Client: A lone tryptophan sits among the hydrophobic and basic residues of this site on FliW, a flagellar assembly protein from Deefgea.

The target sequence is: MQVYPSRFGQIEVDPETIIQFPLGIPGFEDCKNYKLLHEEKPNPKVLWLQSLDDAAVLFTLVETERLGLNYALTLSDAECQTIELTAPSDAKLFLILSRPEGGAISVNTNAPLVINLNTRKGLQKIDVKADIVFRNA

The starting minibinder, 83 residues long, is: EENLEDFDIESYPASDNAPISAGELLERMLDIAEEDDEPEELQIRIVEEDGKPVIIIDLYKNGRLVARLVIDSDDNIYLYIRR

The two are predicted to dock like this:
């Protein structure tokens, strides 16, 4: 366990739970190590991606299916290698609802985060086209 | 478009904690979505006001608006919940 500063105060982090973005997130390329945080409740759907390299950098995430978005997404061989993705079902897609810059909140529905929760590696894929879906119709 | 007179309004002024507050409020909206088995839909709209984004997230249940989360161009957050 190591202790890091964060937007939530000091947090203890198990090194085995760290999420790596090998290429960083566009605009935040110097931040490569993150911790996923959530409320202590069953099946939380909103996550915060806290940088361990810069405590001011925090992203609010929600799984894209919860926002009525379905992505037609193809990862290149290089992108799959970056996050060590071997099966499509190992990837989770998240929308960034908020960005840390200047306290401003922004959303880009065409640039989801793709996180392989088995390998704990992620990337942001840019210029993706989203389709709107109706749930429980 | 929607008549918001039937909604309770919660206001959260802009702060350095806006990213945390936005996540907490969205989680509450998603809890409302899971209260029953009625069809649900979340929609995101991003509109521009004076060159700055306004983010609107709407929750529909069975085609009816039941909640709305607004993050305005000054980062104030408003949560509307149907009575």
């Amino acid at each position: 366990m190591q202790v890091y500063p964060s937007r939530f105060g000091q947090i203890e982090v198990d090194p085995e739970t760290i999420i790596q973005f090998p290429l960083g997130i566009p605009g935040f390329e110097d931040c490569k190590n993150y911790k996923l945080l959530h409320e202590e409740k069953p099946n939380p759907k909103v996550l915060w991606l806290q940088s361990l390299d810069d405590a001011a950098v925090l992203f609010t995430l929600v799984e894209t299916e919860r926002l009525g978005l379905n992505y037609a997404l193809t990862l290149s061989d290089a992108e799959c290698q970056t996050i060590e993705l071997t099966a499509p079902s190992d990837a989770k897609l998240f929308l960034i609802l908020s960005r840390p810059e200047g306290g401003a909140i922004s959303v880009n529905t065409n640039a989801p985060l793709v996180i392989n929760l088995n390998t704990r590696k992620g990337l942001q894929k840019i210029d993706v086209k989203a389709d709107i879906v109706f749930r429980n119709a | 478009e929607e008549n918001l007179e039937d909604f309770d309004i919660e206001s959260y002024p802009a702060s350095d904690n806006a990213p945390i507050s936005a996540g907490e409020l969205l989680e509450r909206m998603l809890d409302i979505a899971e209260e029953d088995d009625e069809p649900e839909e979340l929609q995101i709209r991003i509109v521009e006001e004076d060159g700055k984004p306004v983010i609107i997230i709407d929750l529909y249940k069975n085609g009816r608006l039941v909640a709305r989360l607004v993050i305005d161009s000054d980062d104030n957050i408003y949560l509307y919940i149907r009575r």

How do they meet?

Consultant: The binder's first helix lies across the target's Trp48 and reaches its Lys41, Lys45 and Arg66, while the binder's strands meet target Leu67, Ile105 and Val107. All the structures and effects we discuss are computed predictions, judged at the interface, and none is a measurement.

Client: What does E40M do? The binder's loop residue Glu40 forms a salt bridge with target Arg66, and has packing and a backbone hydrogen bond with Arg135.

Consultant: It ranks far better and becomes the best design so far. Met40 only grazes target Asn136, but the pose shifts and binder Leu42 gains a backbone hydrogen bond with that residue. The benefit probably comes from this repositioning, since methionine itself contributes little contact.

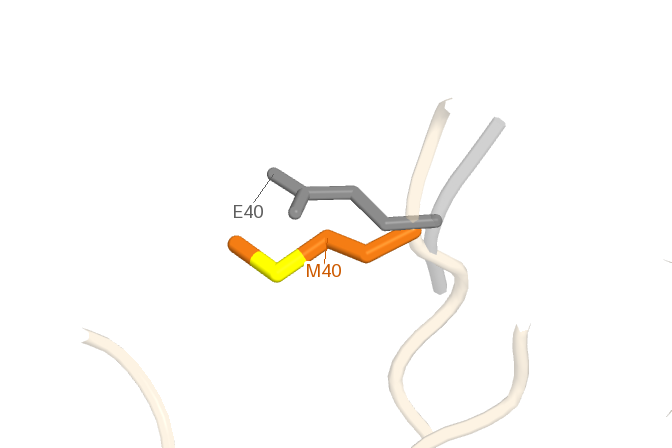
E40M, with the old binder laid onto the new pose, shows the old side chain in gray and the new in orange; target residues, blue in close-ups, are too distant to appear here. Throughout, dashed lines are the polar contacts of just the one model drawn; the text goes by what most predictions agree on, which may be fewer bonds.

Client: Keeping Met40, what about E34D? Glu34, on the binder's first helix, pairs with target Lys45.

Consultant: That design ranks far worse, and no reliable pose emerges. Aspartate is one carbon shorter and may struggle to reach the lysine in this arrangement, though that is a guess.

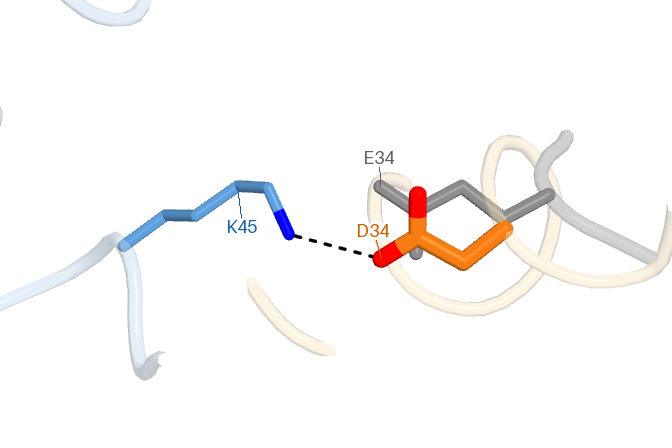
E34D is shown with target Lys45.

Client: Suppose E34D comes with I56R, replacing a binder strand residue that has no consistent target contact?

Consultant: Again the ranking is far worse. Asp34 loses the salt bridge and only brushes target Lys45, while Arg56 finds no lasting partner. The missing charge pair is a plausible cause.

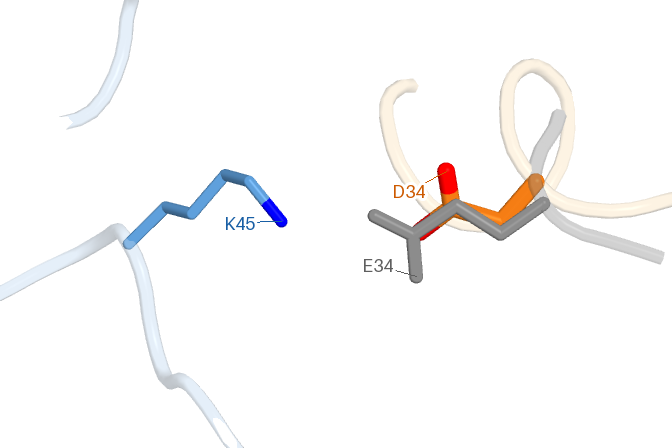
E34D, from the design with I56R, appears beside target Lys45.

Client: And D75G? Asp75, on the binder's fifth strand, lies near the similarly charged target Glu101.

Consultant: It ranks far worse, and the binder cannot be placed with confidence. Glycine may loosen the strand enough to outweigh any relief from repulsion.

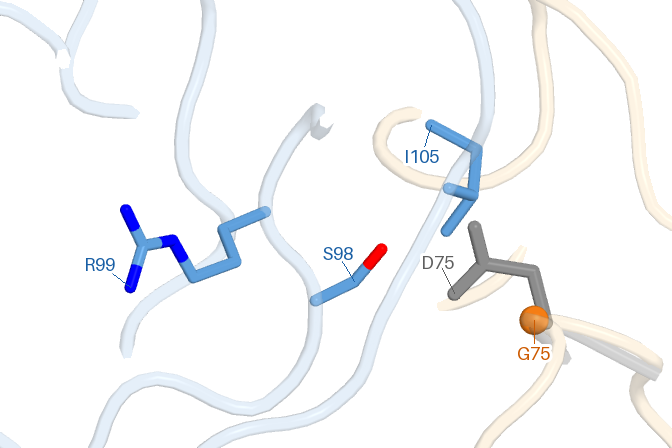
D75G is shown with target Ser98, Arg99 and Ile105.

Client: What about P19L with E34D? Pro19, in the binder's first helix, touches target Leu58 and Ser98, and its backbone hydrogen-bonds to Trp48 and Thr60. Binder Glu34 still pairs with target Lys45.

Consultant: This ranks better, so both replacements carry forward. Leu19 keeps those contacts and adds target Leu97, Arg99 and Ile105. The pose shifts, and Asp34 now bridges to target Lys45 and Arg66. Leucine plausibly fills a largely hydrophobic patch more fully, although this design alone cannot divide the credit.

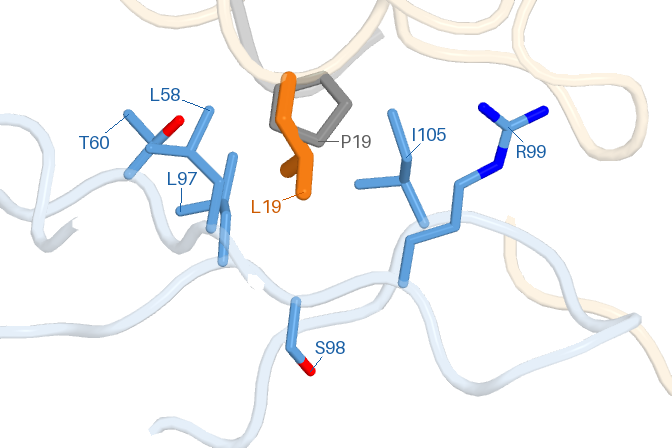
P19L is shown among target Leu58, Thr60, Leu97, Ser98, Arg99 and Ile105.

Client: From there, how does L30V fare? The binder's helical Leu30 rests against target Lys45.

Consultant: The ranking is about the same, and Leu30 stays. Valine retains Lys45 and also meets target Leu67, suggesting that a smaller branched hydrophobe can do this job.

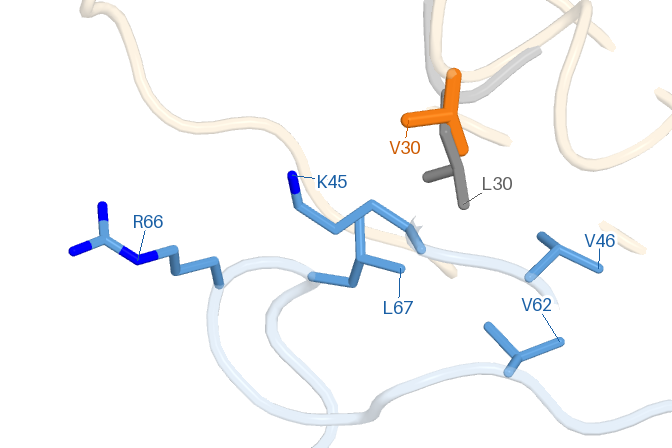
L30V is shown with target Lys45, Val46, Val62, Arg66 and Leu67.

Client: What if that leucine changes through L30S, together with E41A? Glu41, on the binder's second strand, lies against target Phe134.

Consultant: The pair ranks worse. Ser30 still touches target Lys45, but Ala41 holds no regular contact, and binder Leu19 loses target Arg99. Both smaller side chains offer less packing surface, so either could be responsible.

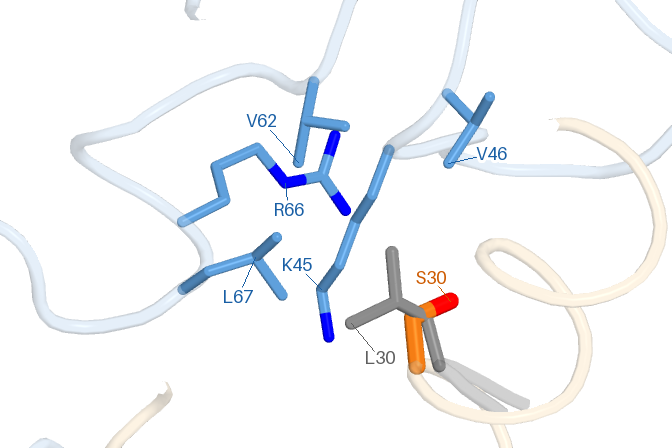
L30S is shown with target Lys45, Val46, Val62, Arg66 and Leu67.

Client: How about D37P with D75Y? The binder's loop residue Asp37 has no stable target contact. Its Asp75 now forms a salt bridge with target Arg99, touches Ala104 and Ile105, and hydrogen-bonds to the Ile105 backbone.

Consultant: Together they rank far worse. Pro37 just skims target Asn136. Tyr75 lies against the same target loop, but gives up the salt bridge and moves its hydrogen bond to Gly103. Losing the charge may hurt, as may proline's constraint on the binder loop.

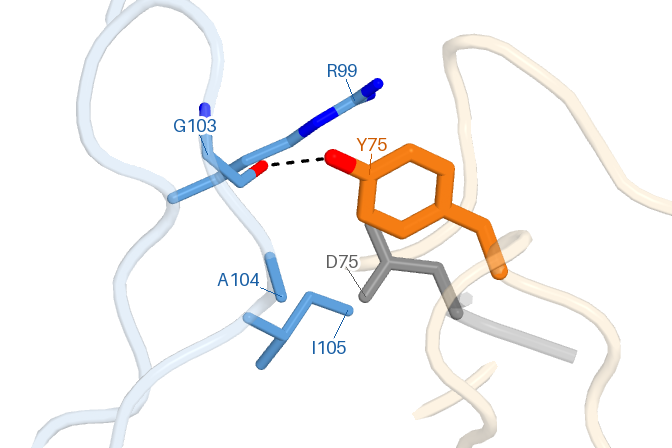
D75Y is shown with target Arg99, Gly103, Ala104 and Ile105.

Client: What happens with M40S? In the best design so far, Met40 leans on target Arg135.

Consultant: It ranks better and is kept. Ser40 makes only glancing contact with target Arg135 and Asn136, while binder Ile44 and Ile57 gain packing against target Leu69 and Leu67, respectively. A small, uncharged loop residue may let the strands settle closer.

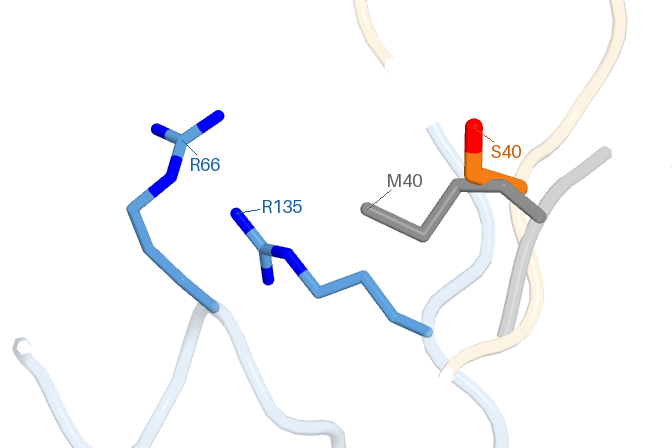
M40S is shown with target Arg66 and Arg135.

Client: With Ser40 in place, what about L30A and I71L? Binder Leu30 touches target Lys45 and Arg66, and Ile71, on the binder's fourth strand, touches target Ile105.

Consultant: This combination ranks far worse. Leu71 keeps its partner, but Ala30 reaches only Lys45, and binder Leu26 loses target Val46 and Val62. Alanine may be too small to seat the helix, though an effect of Leu71 cannot be excluded.

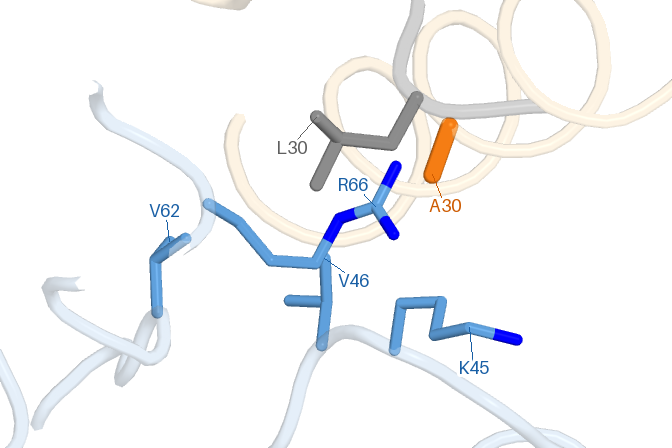
L30A is shown with target Lys45, Val46, Val62 and Arg66.

Client: And I46L? Ile46, on the binder's second strand, sits against target Val107.

Consultant: It ranks worse. Leucine still meets Val107, but binder Pro53 loses target Ala104 and Ser106, and binder Ile57 loses target Leu67. Isoleucine branches close to the backbone, which suits strands and may support that surrounding packing.

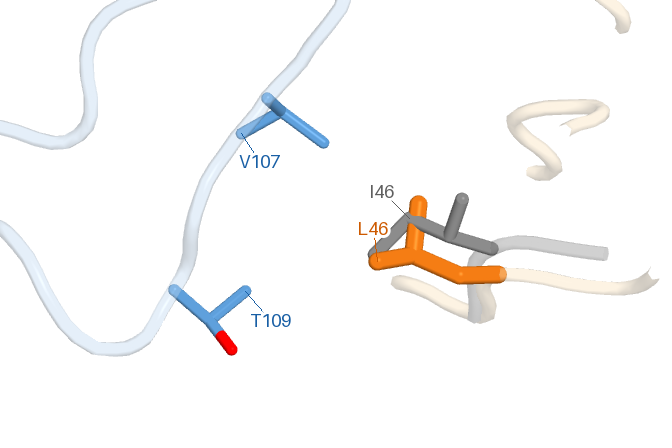
I46L is shown with target Val107 and Thr109.

Client: What does D34N do? Binder Asp34 has salt bridges with target Lys45 and Arg66.

Consultant: The design ranks worse. Asn34 forms neither bridge and scarcely reaches Lys45, and binder Asp31 also loses its bridge to that lysine. Asparagine is nearly the same size as aspartate, so charge is the likely difference.

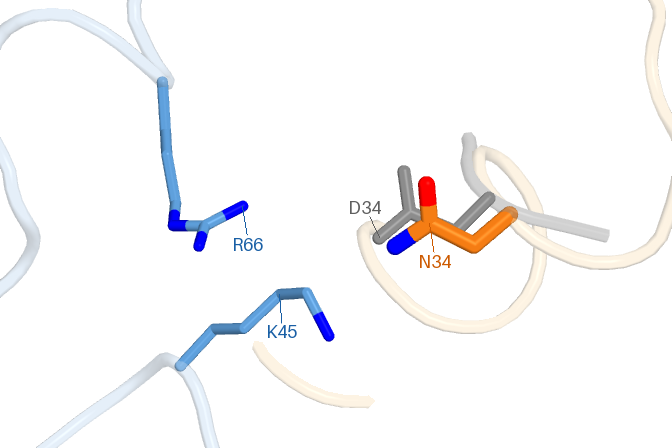
D34N is shown with target Lys45 and Arg66.

Client: How does I20E compare? The binder's helical Ile20 nestles against target Arg7, Phe8, Trp48 and Leu58.

Consultant: It ranks worse than the best design so far. Glu20 gains a salt bridge with Arg7 but loses Trp48. The new charge pair apparently fails to repay the cost of putting a carboxylate in an aromatic, hydrophobic patch.

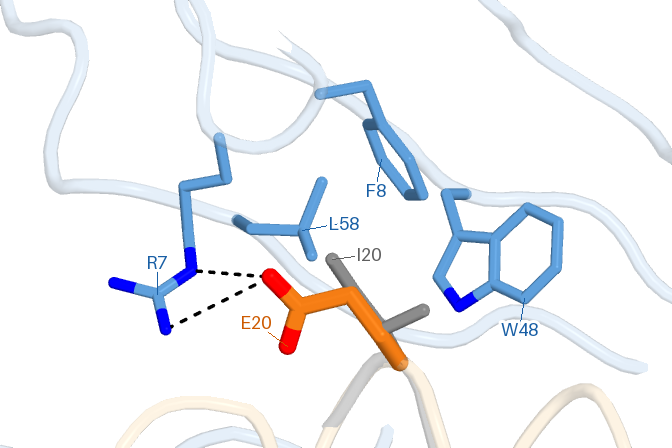
I20E is shown among target Arg7, Phe8, Trp48 and Leu58.

Client: And I44L, where the binder's second strand contacts target Leu69?

Consultant: The ranking hardly moves, so Ile44 remains. Leucine lightly brushes target Leu67, Leu69, Leu95 and Thr109, perhaps trading a firmer contact for several loose ones.

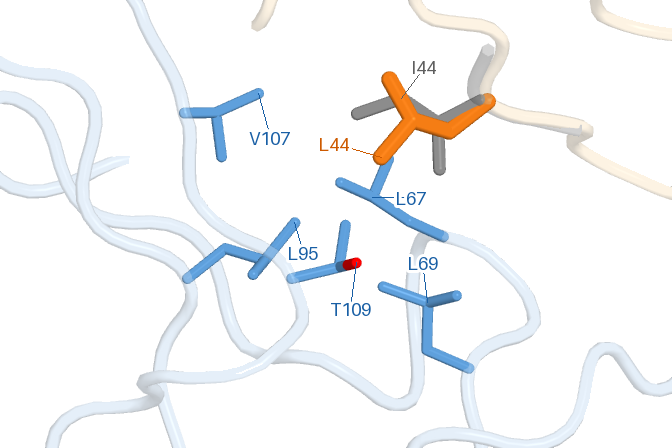
I44L is shown with target Leu67, Leu69, Leu95, Val107 and Thr109.

Client: What about P39H? The binder's loop residue Pro39 rests on target Asn136.

Consultant: It ranks about level and is not carried forward. His39 instead lies against target Arg135 and hydrogen-bonds to its backbone, which looks like an even exchange.

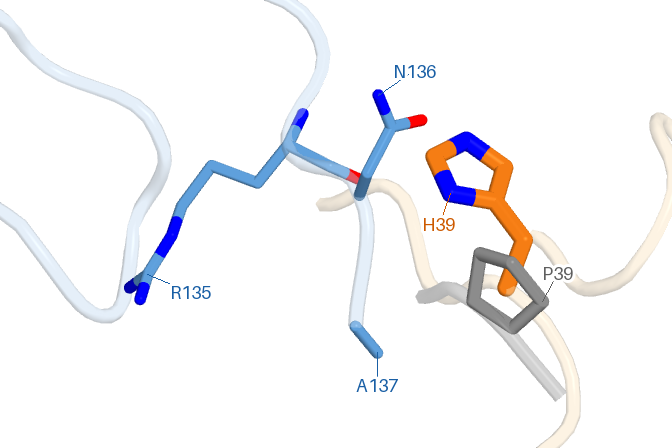
P39H is shown with target Arg135, Asn136 and Ala137.

Client: Suppose D34E restores the original glutamate, where binder Asp34 pairs with target Lys45 and Arg66?

Consultant: The ranking is essentially unchanged, and Asp34 stays. Glu34 touches Lys45 and keeps the bridge to Arg66. Either acid seems to serve in this setting, which points to Leu19 as the likelier source of the earlier joint gain.

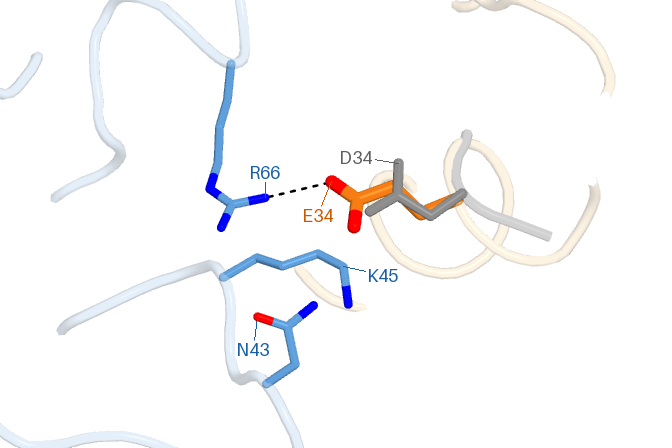
D34E is shown with target Asn43, Lys45 and Arg66.

Client: How do L19Y and I71G fare together? Binder Leu19 contacts target Leu58, Leu97, Ser98, Arg99 and Ile105, with backbone hydrogen bonds to Trp48 and Thr60. Binder Ile71 also touches Ile105.

Consultant: They rank far worse. Tyr19 hydrogen-bonds to target Arg7, but loses Leu97, Arg99, Ile105 and the backbone bond to Trp48. Gly71 hardly reaches Ile105, and binder Ile44 and Ile46 lose their packing. Tyrosine may be too bulky, glycine may weaken the sheet, or both.

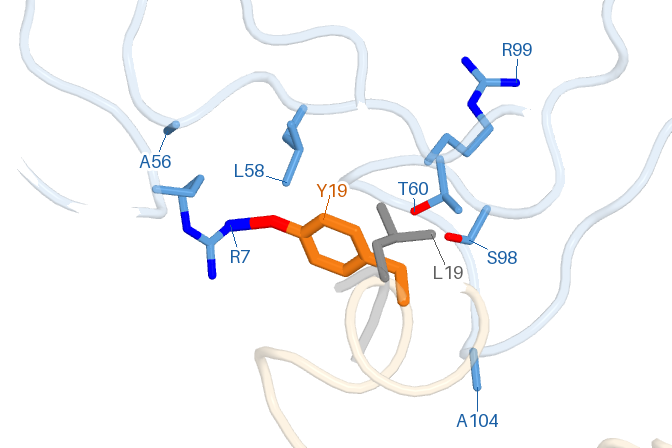
L19Y is shown with target Arg7, Ala56, Leu58, Thr60, Ser98, Arg99 and Ala104.

Client: Which design is best overall?

Consultant: The one carrying P19L, E34D and E40S, the last reached by way of methionine. It ranks far better than the start, and its predicted interface is confident.

Its sequence is: EENLEDFDIESYPASDNALISAGELLERMLDIADEDDEPSELQIRIVEEDGKPVIIIDLYKNGRLVARLVIDSDDNIYLYIRR

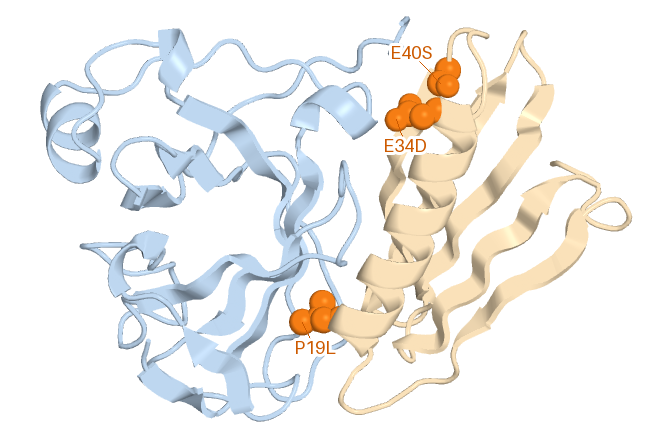
The whole final complex shows the target in pale blue and the binder in pale orange, with side chains that differ from the start as orange spheres.

Client: So what does this target want from a binder?

Consultant: The predictions favor a helix with aliphatic side chains at one end and acids farther along. Binder Leu19 and Ile20 cover the patch around target Trp48 and Leu58. Binder Glu27, Asp31 and Asp34 face the basic cluster of target Lys41, Lys45 and Arg66. In the final setting either acid suits position 34, though aspartate fares poorly in the designs with Pro19. Position 30 accepts leucine or valine.

On the binder's sheet, they favor isoleucines at 44, 46, 55, 57 and 71 against target Leu67, Leu69, Ile105 and Val107, with leucine tolerated at 44. Binder Asp75 supplies a partner for target Arg99, and loop position 40 does best with small, neutral serine. The case for binder positions 27, 31, 55 and 57 rests on contacts alone.

In the binder, the predictions disfavor glutamate at 20 or 40, a neutral amide at 34, leucine at 46 and glycine at 75. Tyrosine at 19 or 75, very small residues at 30 and glycine at 71 also deserve caution, although each appears only alongside another replacement.